# Designing a minibinder against a HIRAN domain

A tryptophan on a loop is the landmark of this site, a broad aromatic ring in a surface dotted with arginines. The target is a HIRAN domain-containing protein from an Acidobacteriota bacterium, and the binder is a helical protein of 91 residues. All structures and binding outcomes here are computed predictions, and none comes from an assay.

Target sequence: MREVVSGTPPWAGKARIELFGNRDVAIVGTSYHQDVLARIAGDALKRREHVAFTALIVPEPENPHDPNAVAVVADGLGPVGYFGRRDAVRYRAMAAELLRRRAVGACEAFLTGGWTDEATIGVRLEIEGPEDTAQQVRAHRA

Starting binder: GPLVNLIELDDIVADDIEEIKEDLKKKIKKGDKEAKEDLYILYDFQNNISPYFEAKDEEKSFKKILKVMKKYKKKYEDIDKLYKKVKKLVQ

The two are predicted to dock like this:
Amino acid sequence: MREVVSGTPPWAGKARIELFGNRDVAIVGTSYHQDVLARIAGDALKRREHVAFTALIVPEPENPHDPNAVAVVADGLGPVGYFGRRDAVRYRAMAAELLRRRAVGACEAFLTGGWTDEATIGVRLEIEGPEDTAQQVRAHRA
Amino acid sequence: GPLVNLIELDDIVADDIEEIKEDLKKKIKKGDKEAKEDLYILYDFQNNISPYFEAKDEEKSFKKILKVMKKYKKKYEDIDKLYKKVKKLVQ
Repeated sequence: MREVVSGTPPWAGKARIELFGNRDVAIVGTSYHQDVLARIAGDALKRREHVAFTALIVPEPENPHDPNAVAVVADGLGPVGYFGRRDAVRYRAMAAELLRRRAVGACEAFLTGGWTDEATIGVRLEIEGPEDTAQQVRAHRA
Repeated sequence: GPLVNLIELDDIVADDIEEIKEDLKKKIKKGDKEAKEDLYILYDFQNNISPYFEAKDEEKSFKKILKVMKKYKKKYEDIDKLYKKVKKLVQ
């Protein structure tokens, strides 16, 4: 798990490109961010209520562990995880377009799980598949 | 011995989960409340197995993946089908 280096977060002040879809793309590494996710959830997940928030999609090409890494940030709250290894590769065209435009993606996200001590709160992104999402970035008017 | 490595298993499981997800979402659009519950179970299941596909110890990961699947197979029939497939691939 990589924390933002002190100072201004890398997503701060960047243009946002709205992305949308219904693939419910899974985010990994959420186990390290349960405090943030629990704040978003409150008691709603125990009642199986839909809990939505705005997620930022932040490519990390200088990530020393994976140059394909794409961080996911809860807007106004902080990092909540990453695209999984498989999806990071599949979505690299989207990430490249965001980087070229010096932008981050923004999408609706929602919470899943969290009903037992061993079940973590998970995050799903409401975006399309890799090619359609890359096309959404390419189609964005600056 | 196993018929697949961890990366190959991840691809197989991810593809099957995506297909199940799409079928459930079609039923939900038609108002199927049971499908909505099944999707919640599927997502919770996926959240619980995903860390083991990121691990380096393949044999240990196979065992943990099967353990999680055994927990969830009673909750949703398509996870039971997936469990039987994975068991044949890794045992």

The binder's first helix runs past the target's Arg85, Arg86 and the loop from Asn22 to Asp24. Its second helix faces the tryptophan, Trp115, along with the target's Arg48, Phe110, Thr112 and Arg124. Each step edits the binder and is compared with the working design, the best so far.

## The Asp24 loop and the Trp115 flank

Step 1. What happens with K25V/D44L, one edit in each of those helices?

Result: Computed binding goes down sharply, and no reliable pose emerges. The binder's Lys25 had hydrogen-bonded to the target's Asn22 backbone and formed a salt bridge with Asp24, and valine can do neither. Leucine also adds bulk where the binder's Asp44 lay against the target's Trp115, so either edit could be responsible.

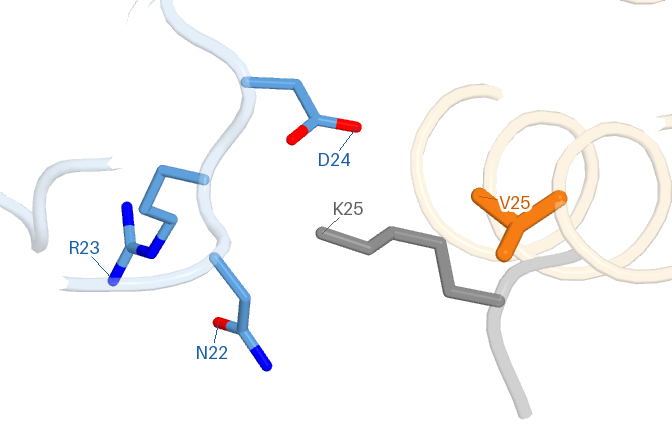
K25V overlaid on the earlier pose near Asn22, Arg23 and Asp24, with the old side chain gray, the new one orange and target residues blue. The close-ups each come from a single predicted structure, whose polar contacts are dashed; the text goes by what most predictions agree on, which may be fewer bonds.

Step 2. How does the binder fare with E18Q/K25R/Y40F/N48Q?

Result: Computed binding goes down. Its Arg25 keeps the bridge to the target's Asp24, Gln18 takes over the Asn22 backbone bond, Phe40 packs as tyrosine did, and Gln48 finds no lasting partner. The pose shifts, however, and the binder's Ala14 and Asp15 lose the target's Arg86, a plausible cost.

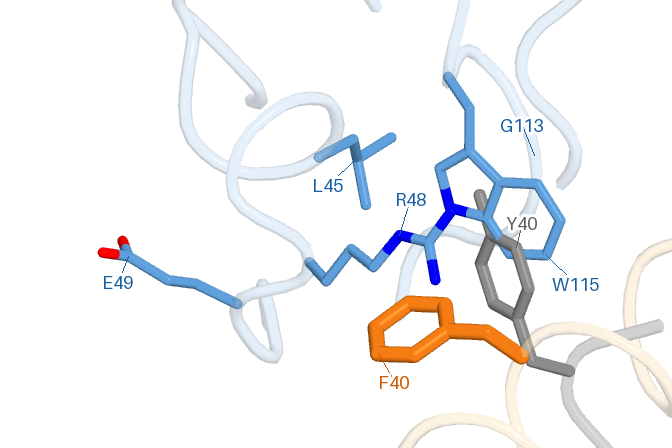
Y40F beside the target's Arg48 and Trp115.

Step 3. What comes of D10E/D15E/D44T/K75E?

Result: The edits bring computed binding down. Glu10 still pairs with the target's Arg85, but Glu15 loses Arg86, so equal charge does not guarantee an equal contact. Thr44 rests on the target's Gly113 instead of Trp115, and position 75, in the third helix, gives up a faint touch on that ring.

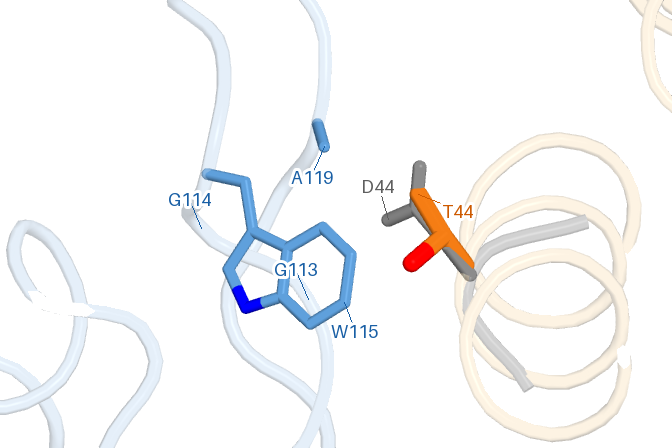
D44T near the target's Gly113 and Trp115.

Step 4. What does D38N/Y40E do in the second helix?

Result: Computed binding goes up, and this becomes the working design. Tyr40 had packed against the target's Arg48 and Trp115; glutamate stays against the ring and forms a salt bridge with the arginine, which the binder's Glu37 releases. Position 38 has no lasting contact before or after, making Glu40 the likelier cause, though the edits are not tested apart.

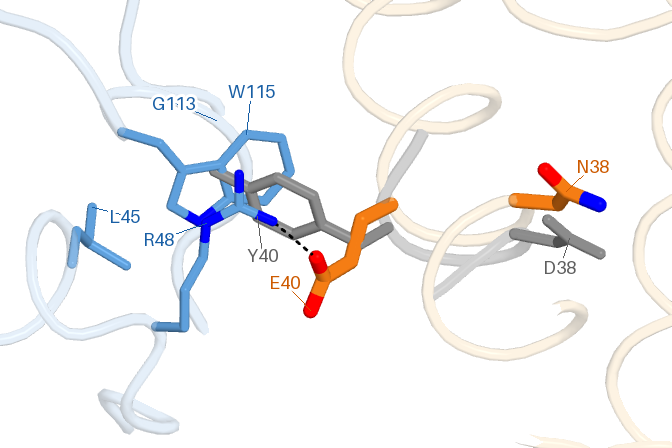
Y40E and D38N with the target's Arg48 and Trp115.

## Around Thr112 and Arg124

Step 5. Further along that helix, what follows from Q46I/E54A?

Result: There is a large drop in computed binding, with no dependable pose. Gln46 had hydrogen-bonded to the target's Arg124, while Glu54 lay against Val28 and bonded to the Arg85 backbone. Neither replacement side chain can form hydrogen bonds, which may explain the loss.

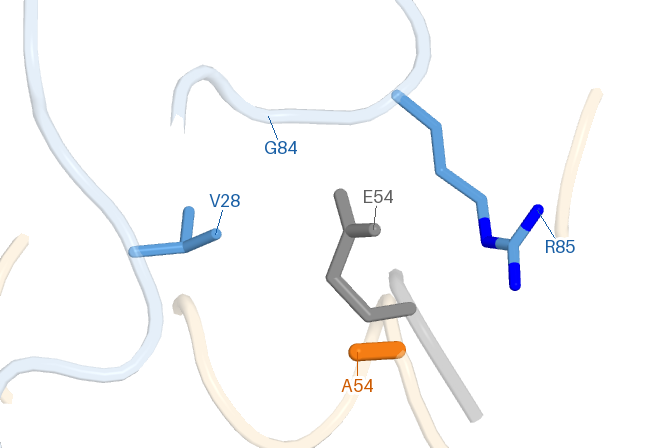
E54A near the target's Val28 and Arg85.

Step 6. What is the effect of D10S/D11E/A14D/N47F?

Result: Computed binding goes far down. Phe47 replaces a hydrogen bond to the target's Thr112 with packing against Arg48, His50, Thr112 and Trp115, and the binder sits differently. Asp14 pairs with the target's Arg124 instead of touching Arg86, Glu11 holds Arg86, and Ser10 has no partner. New contacts in a new pose need not repay the old ones.

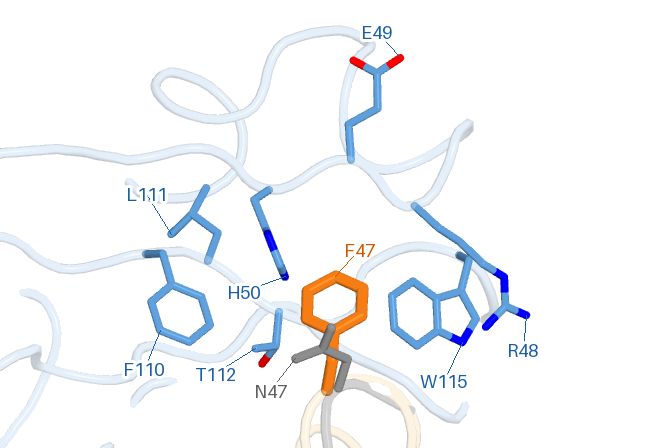
N47F near the target's Arg48, His50, Thr112 and Trp115, with the old binder overlaid on the new pose.

Step 7. How about N47S/S50V, about a helical turn apart?

Result: Down goes computed binding, by a wide margin. Serine seems too short to replace Asn47's bond to the target's Thr112, and only grazes Arg124. Val50 packs against the target's Val28, and the binder's Tyr43 backbone gains a bond to Arg124, but these apparently do not compensate.

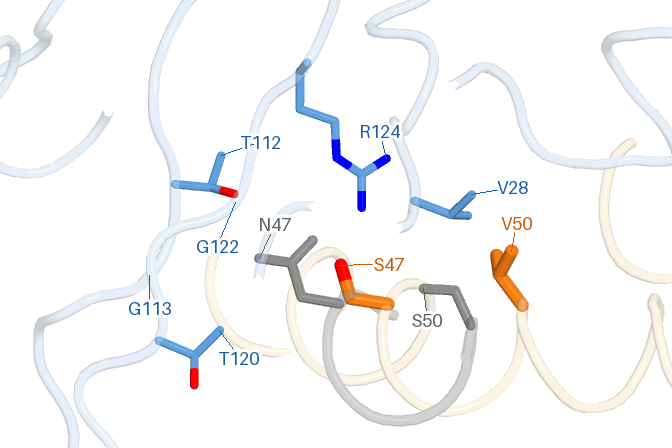
N47S and S50V with the target's Val28, Thr112 and Arg124.

## The arginine patches and their neighbors

Step 8. Where does D10E/K21R/E40Y/K70E take the design?

Result: It takes computed binding down. Arg21 engages the target's Asn22 to Asp24 loop more fully than lysine did, Glu10 bridges to Arg85, and position 70 stays out of contact. Restoring Tyr40 gives up that position's salt bridge with the target's Arg48. Although the binder's Glu37 resumes the pairing, the outcome fits a preference for glutamate at 40.

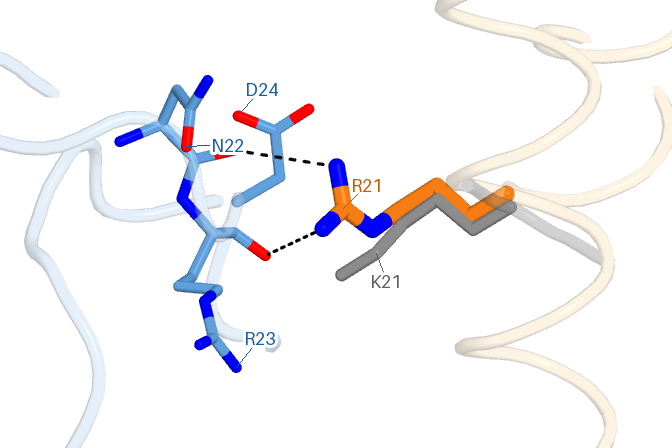
K21R beside the target's Asn22, Arg23 and Asp24.

Step 9. What changes with A14L/D44A/N48E/I49V?

Result: Computed binding goes up by a large margin, and all four edits are carried forward. Leu14 offers the target's Arg86 more nonpolar surface than alanine did. Ala44 packs against the target's Trp115, where aspartate had come to merely brush Gly113; a small, uncharged group plausibly suits the ring. Positions 48 and 49 make no lasting contact, while the binder's Asp11 and Glu37 gain bridges to the target's Arg85 and Arg48, respectively. No single edit can claim the gain.

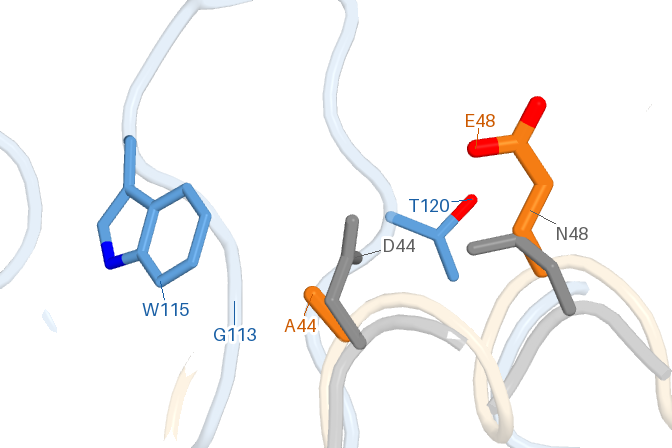
D44A and N48E near the target's Gly113, Trp115 and Thr120.

Step 10. What does Q46W/N47L do in the middle of the second helix?

Result: Computed binding goes steeply down. The side-chain hydrogen bonds to the target's Arg124 and Thr112 disappear, and the binder adopts another pose. Trp46 meets the target's Asp24 and Phe110, and Leu47 lies against Leu45, Arg48 and Thr112. The original amides may help set the helix's position.

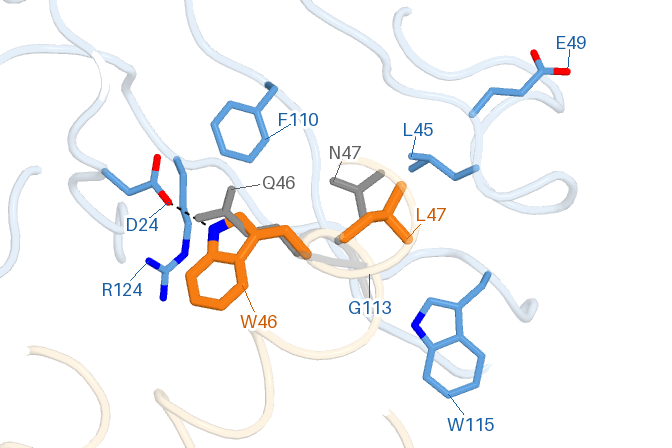
N47L and Q46W near the target's Asp24, Leu45, Phe110 and Arg124, with the old binder overlaid on the new pose.

Step 11. And what of the polar swaps K25S/S50N?

Result: Computed binding goes down heavily. Ser25 loses lysine's hold on the target's Asn22 and Asp24, whereas Asn50 only skims Val28, as serine did. That points toward position 25, despite new backbone bonds from the binder's Asp11 and Lys21 to the target's Arg86 and Asp24.

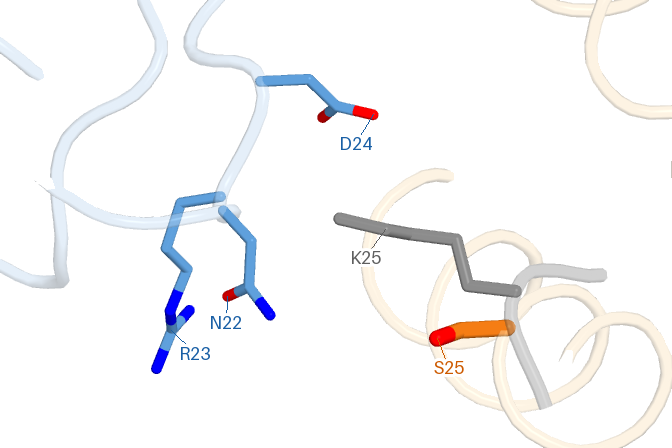
K25S beside the target's Asn22, Arg23 and Asp24.

Step 12. How does L14I/E22K play out in the first helix?

Result: The pair sends computed binding far down. Ile14 leaves the target's Arg86 and barely reaches Asp87 and Arg90, while Lys22 loses a faint contact with Arg23. The pose shifts, breaking bridges from the binder's Asp10, Asp11 and Asp15 to the target's Arg85 and Arg86, though Asp11 finds Arg90. Isoleucine's branch near the backbone may fit poorly here.

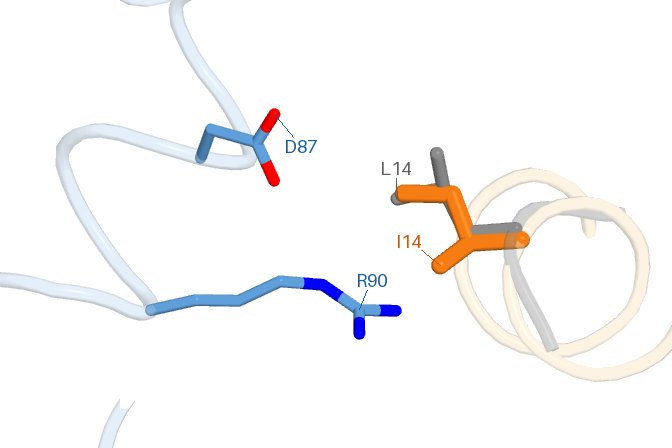
L14I near the target's Asp87 and Arg90, with the old binder overlaid on the new pose.

Step 13. What is the outcome of D10W/D11W/E37Q/Y43R?

Result: Computed binding goes down drastically, leaving no trustworthy pose. The edits remove acids that paired with the target's Arg85 and Arg48. They also remove Tyr43, which bonded to the target's Asp24 and packed against Phe110, Thr112 and Arg124. Any of these losses could matter.

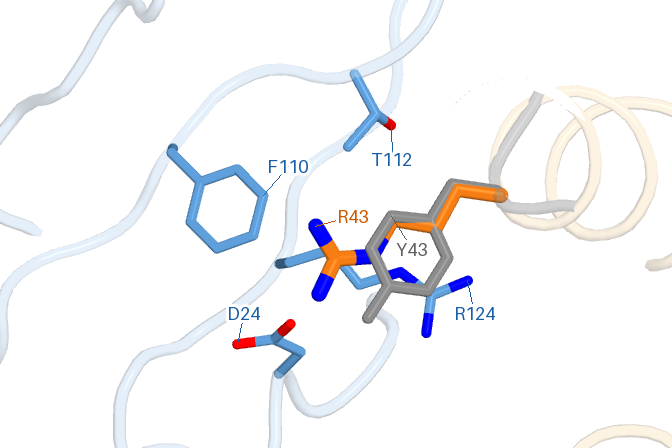
Y43R overlaid on the earlier pose among the target's Asp24, Phe110, Thr112 and Arg124.

Step 14. What happens under D11E/S50I?

Result: A large fall in computed binding follows. The longer Glu11 pairs with the target's Arg90 instead of Arg85, and Ile50 packs against Val28. The binder's Asn47 gains a bond to the target's Arg124, but Glu37 loses Arg48 and Tyr43 stops packing on Asp24. As in step 7, added bulk against Val28 brings no net benefit.

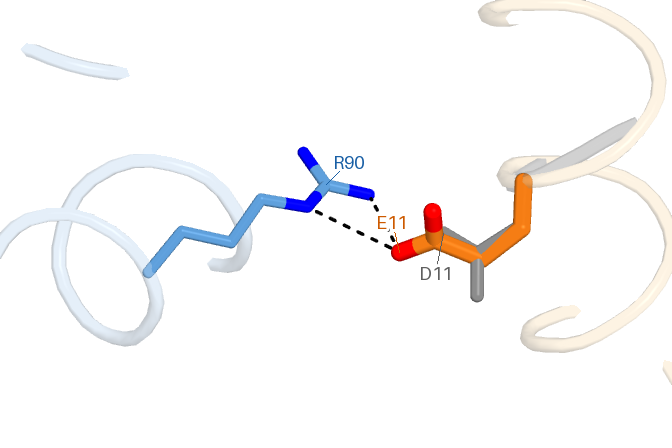
D11E with the target's Arg90, the old binder overlaid on the new pose.

## The rim and the helix faces

Step 15. What does E22K/F53L/A55G/K71V bring?

Result: Computed binding goes up, and the working design takes all four edits. None of the new residues touches the target steadily, so their contacts do not explain the gain. Elsewhere, the binder's Glu48 now hydrogen-bonds to the target's Thr120, and Lys21 to the Asp24 backbone. Since E22K is tolerated here, L14I looks the likelier problem in step 12.

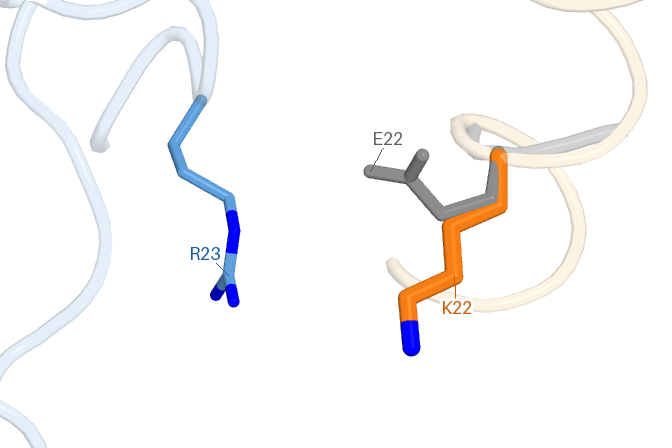
E22K near the target's Arg23.

Step 16. How does the design respond to the charge changes I7D/E37K?

Result: Computed binding goes a long way down. Asp7 only brushes the target's Arg85, as isoleucine did. Lys37 loses the bridge to the target's Arg48 and is probably repelled by it, and the binder's Glu48 and Glu54 stop packing against the target's Thr120 and Val28.

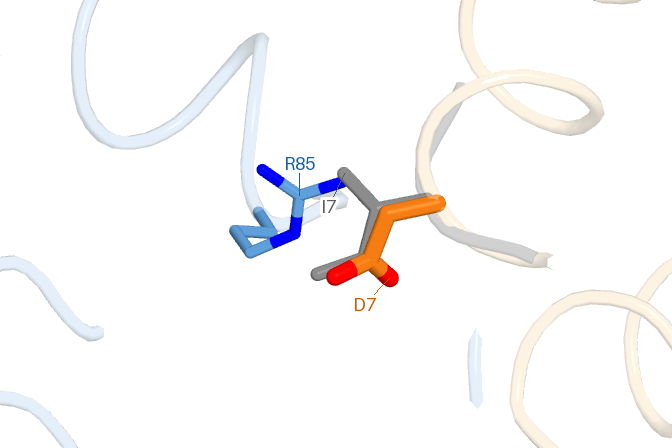
I7D near the target's Arg85.

Step 17. What follows from D11P/L14V/A44I/Q46T?

Result: Computed binding goes down greatly. Val14, Ile44 and Thr46 keep their respective target partners, Arg86, Trp115 and Arg124, with Ile44 also meeting Gly113. Pro11, however, loses the bridges to the target's Arg85 and Arg86 and may distort the helix. The binder's Asp10 also releases the target's Arg85, and Asn47 leaves Thr120.

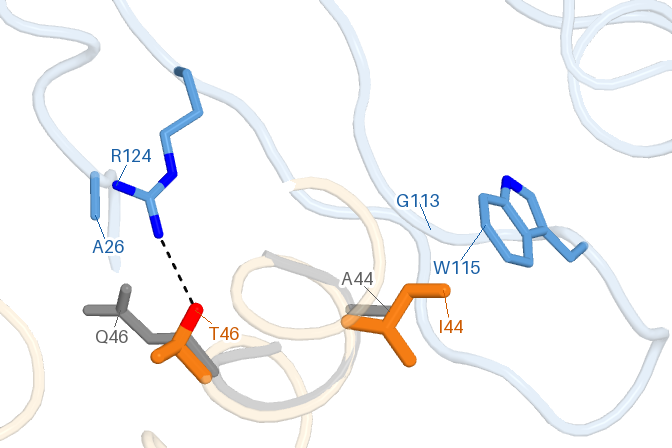
A44I and Q46T with the target's Gly113, Trp115 and Arg124.

Step 18. What comes of I7M/E37P/I41M/Y43L?

Result: Computed binding goes sharply down, and no credible pose is found. Ile7 and Ile41 had only grazed the target, so the other edits are stronger suspects. Pro37 removes a partner for the target's Arg48 and may disturb the helix, while Leu43 lacks tyrosine's ring and the hydroxyl suited to bonding with the target's Asp24.

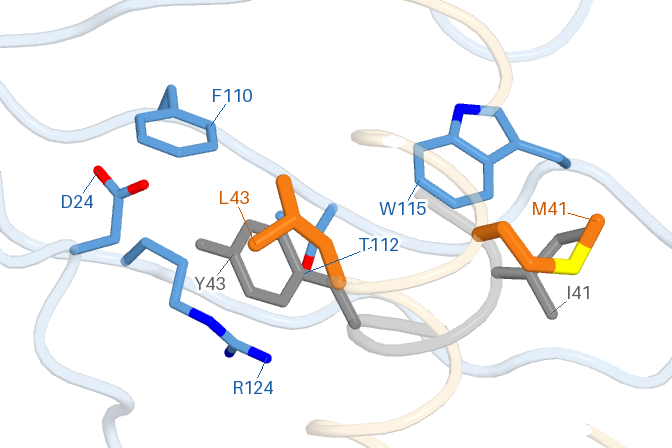
Y43L and I41M overlaid on the earlier pose near the target's Asp24, Phe110, Thr112, Trp115 and Arg124.

## What the target wants

The best design is the one from step 15, which also carries the edits of steps 4 and 9. Its computed binding is far above that of the start, and its interface is predicted with confidence.

Final binder: GPLVNLIELDDIVLDDIEEIKKDLKKKIKKGDKEAKENLEILYAFQNEVSPYLEGKDEEKSFKKILKVMKVYKKKYEDIDKLYKKVKKLVQ

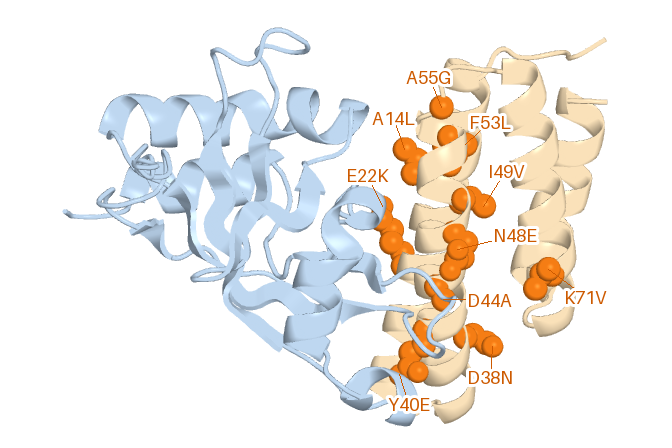
The final complex, with the target pale blue, the binder pale orange and side chains that differ from the start as orange spheres.

Because edits always come in groups, preferences at single positions are inferences. On the first helix, the predictions favor short acids at 10, 11 and 15 facing the target's Arg85 and Arg86, and leucine at 14 against Arg86. Lysines at 21 and 25 hold the target's Asn22 to Asp24 loop.

On the second helix, they favor glutamates at 37 and 40 for the target's Arg48, a small alanine at 44 against Trp115, and tyrosine at 43 amid Asp24, Phe110, Thr112 and Arg124. The binder's Gln46, Asn47 and Glu48 hydrogen-bond to the target's Arg124, Thr112 and Thr120, respectively, and Glu54 rests on Val28.

The predictions argue against replacing Lys25 or Tyr43, putting hydrophobic residues at 46 or 47, and enlarging Ala44 or Ser50. They also disfavor prolines in these helices and positive charge facing the target's Arg48. Even aspartate to glutamate can change a partner, so the predictions favor matching reach as well as charge.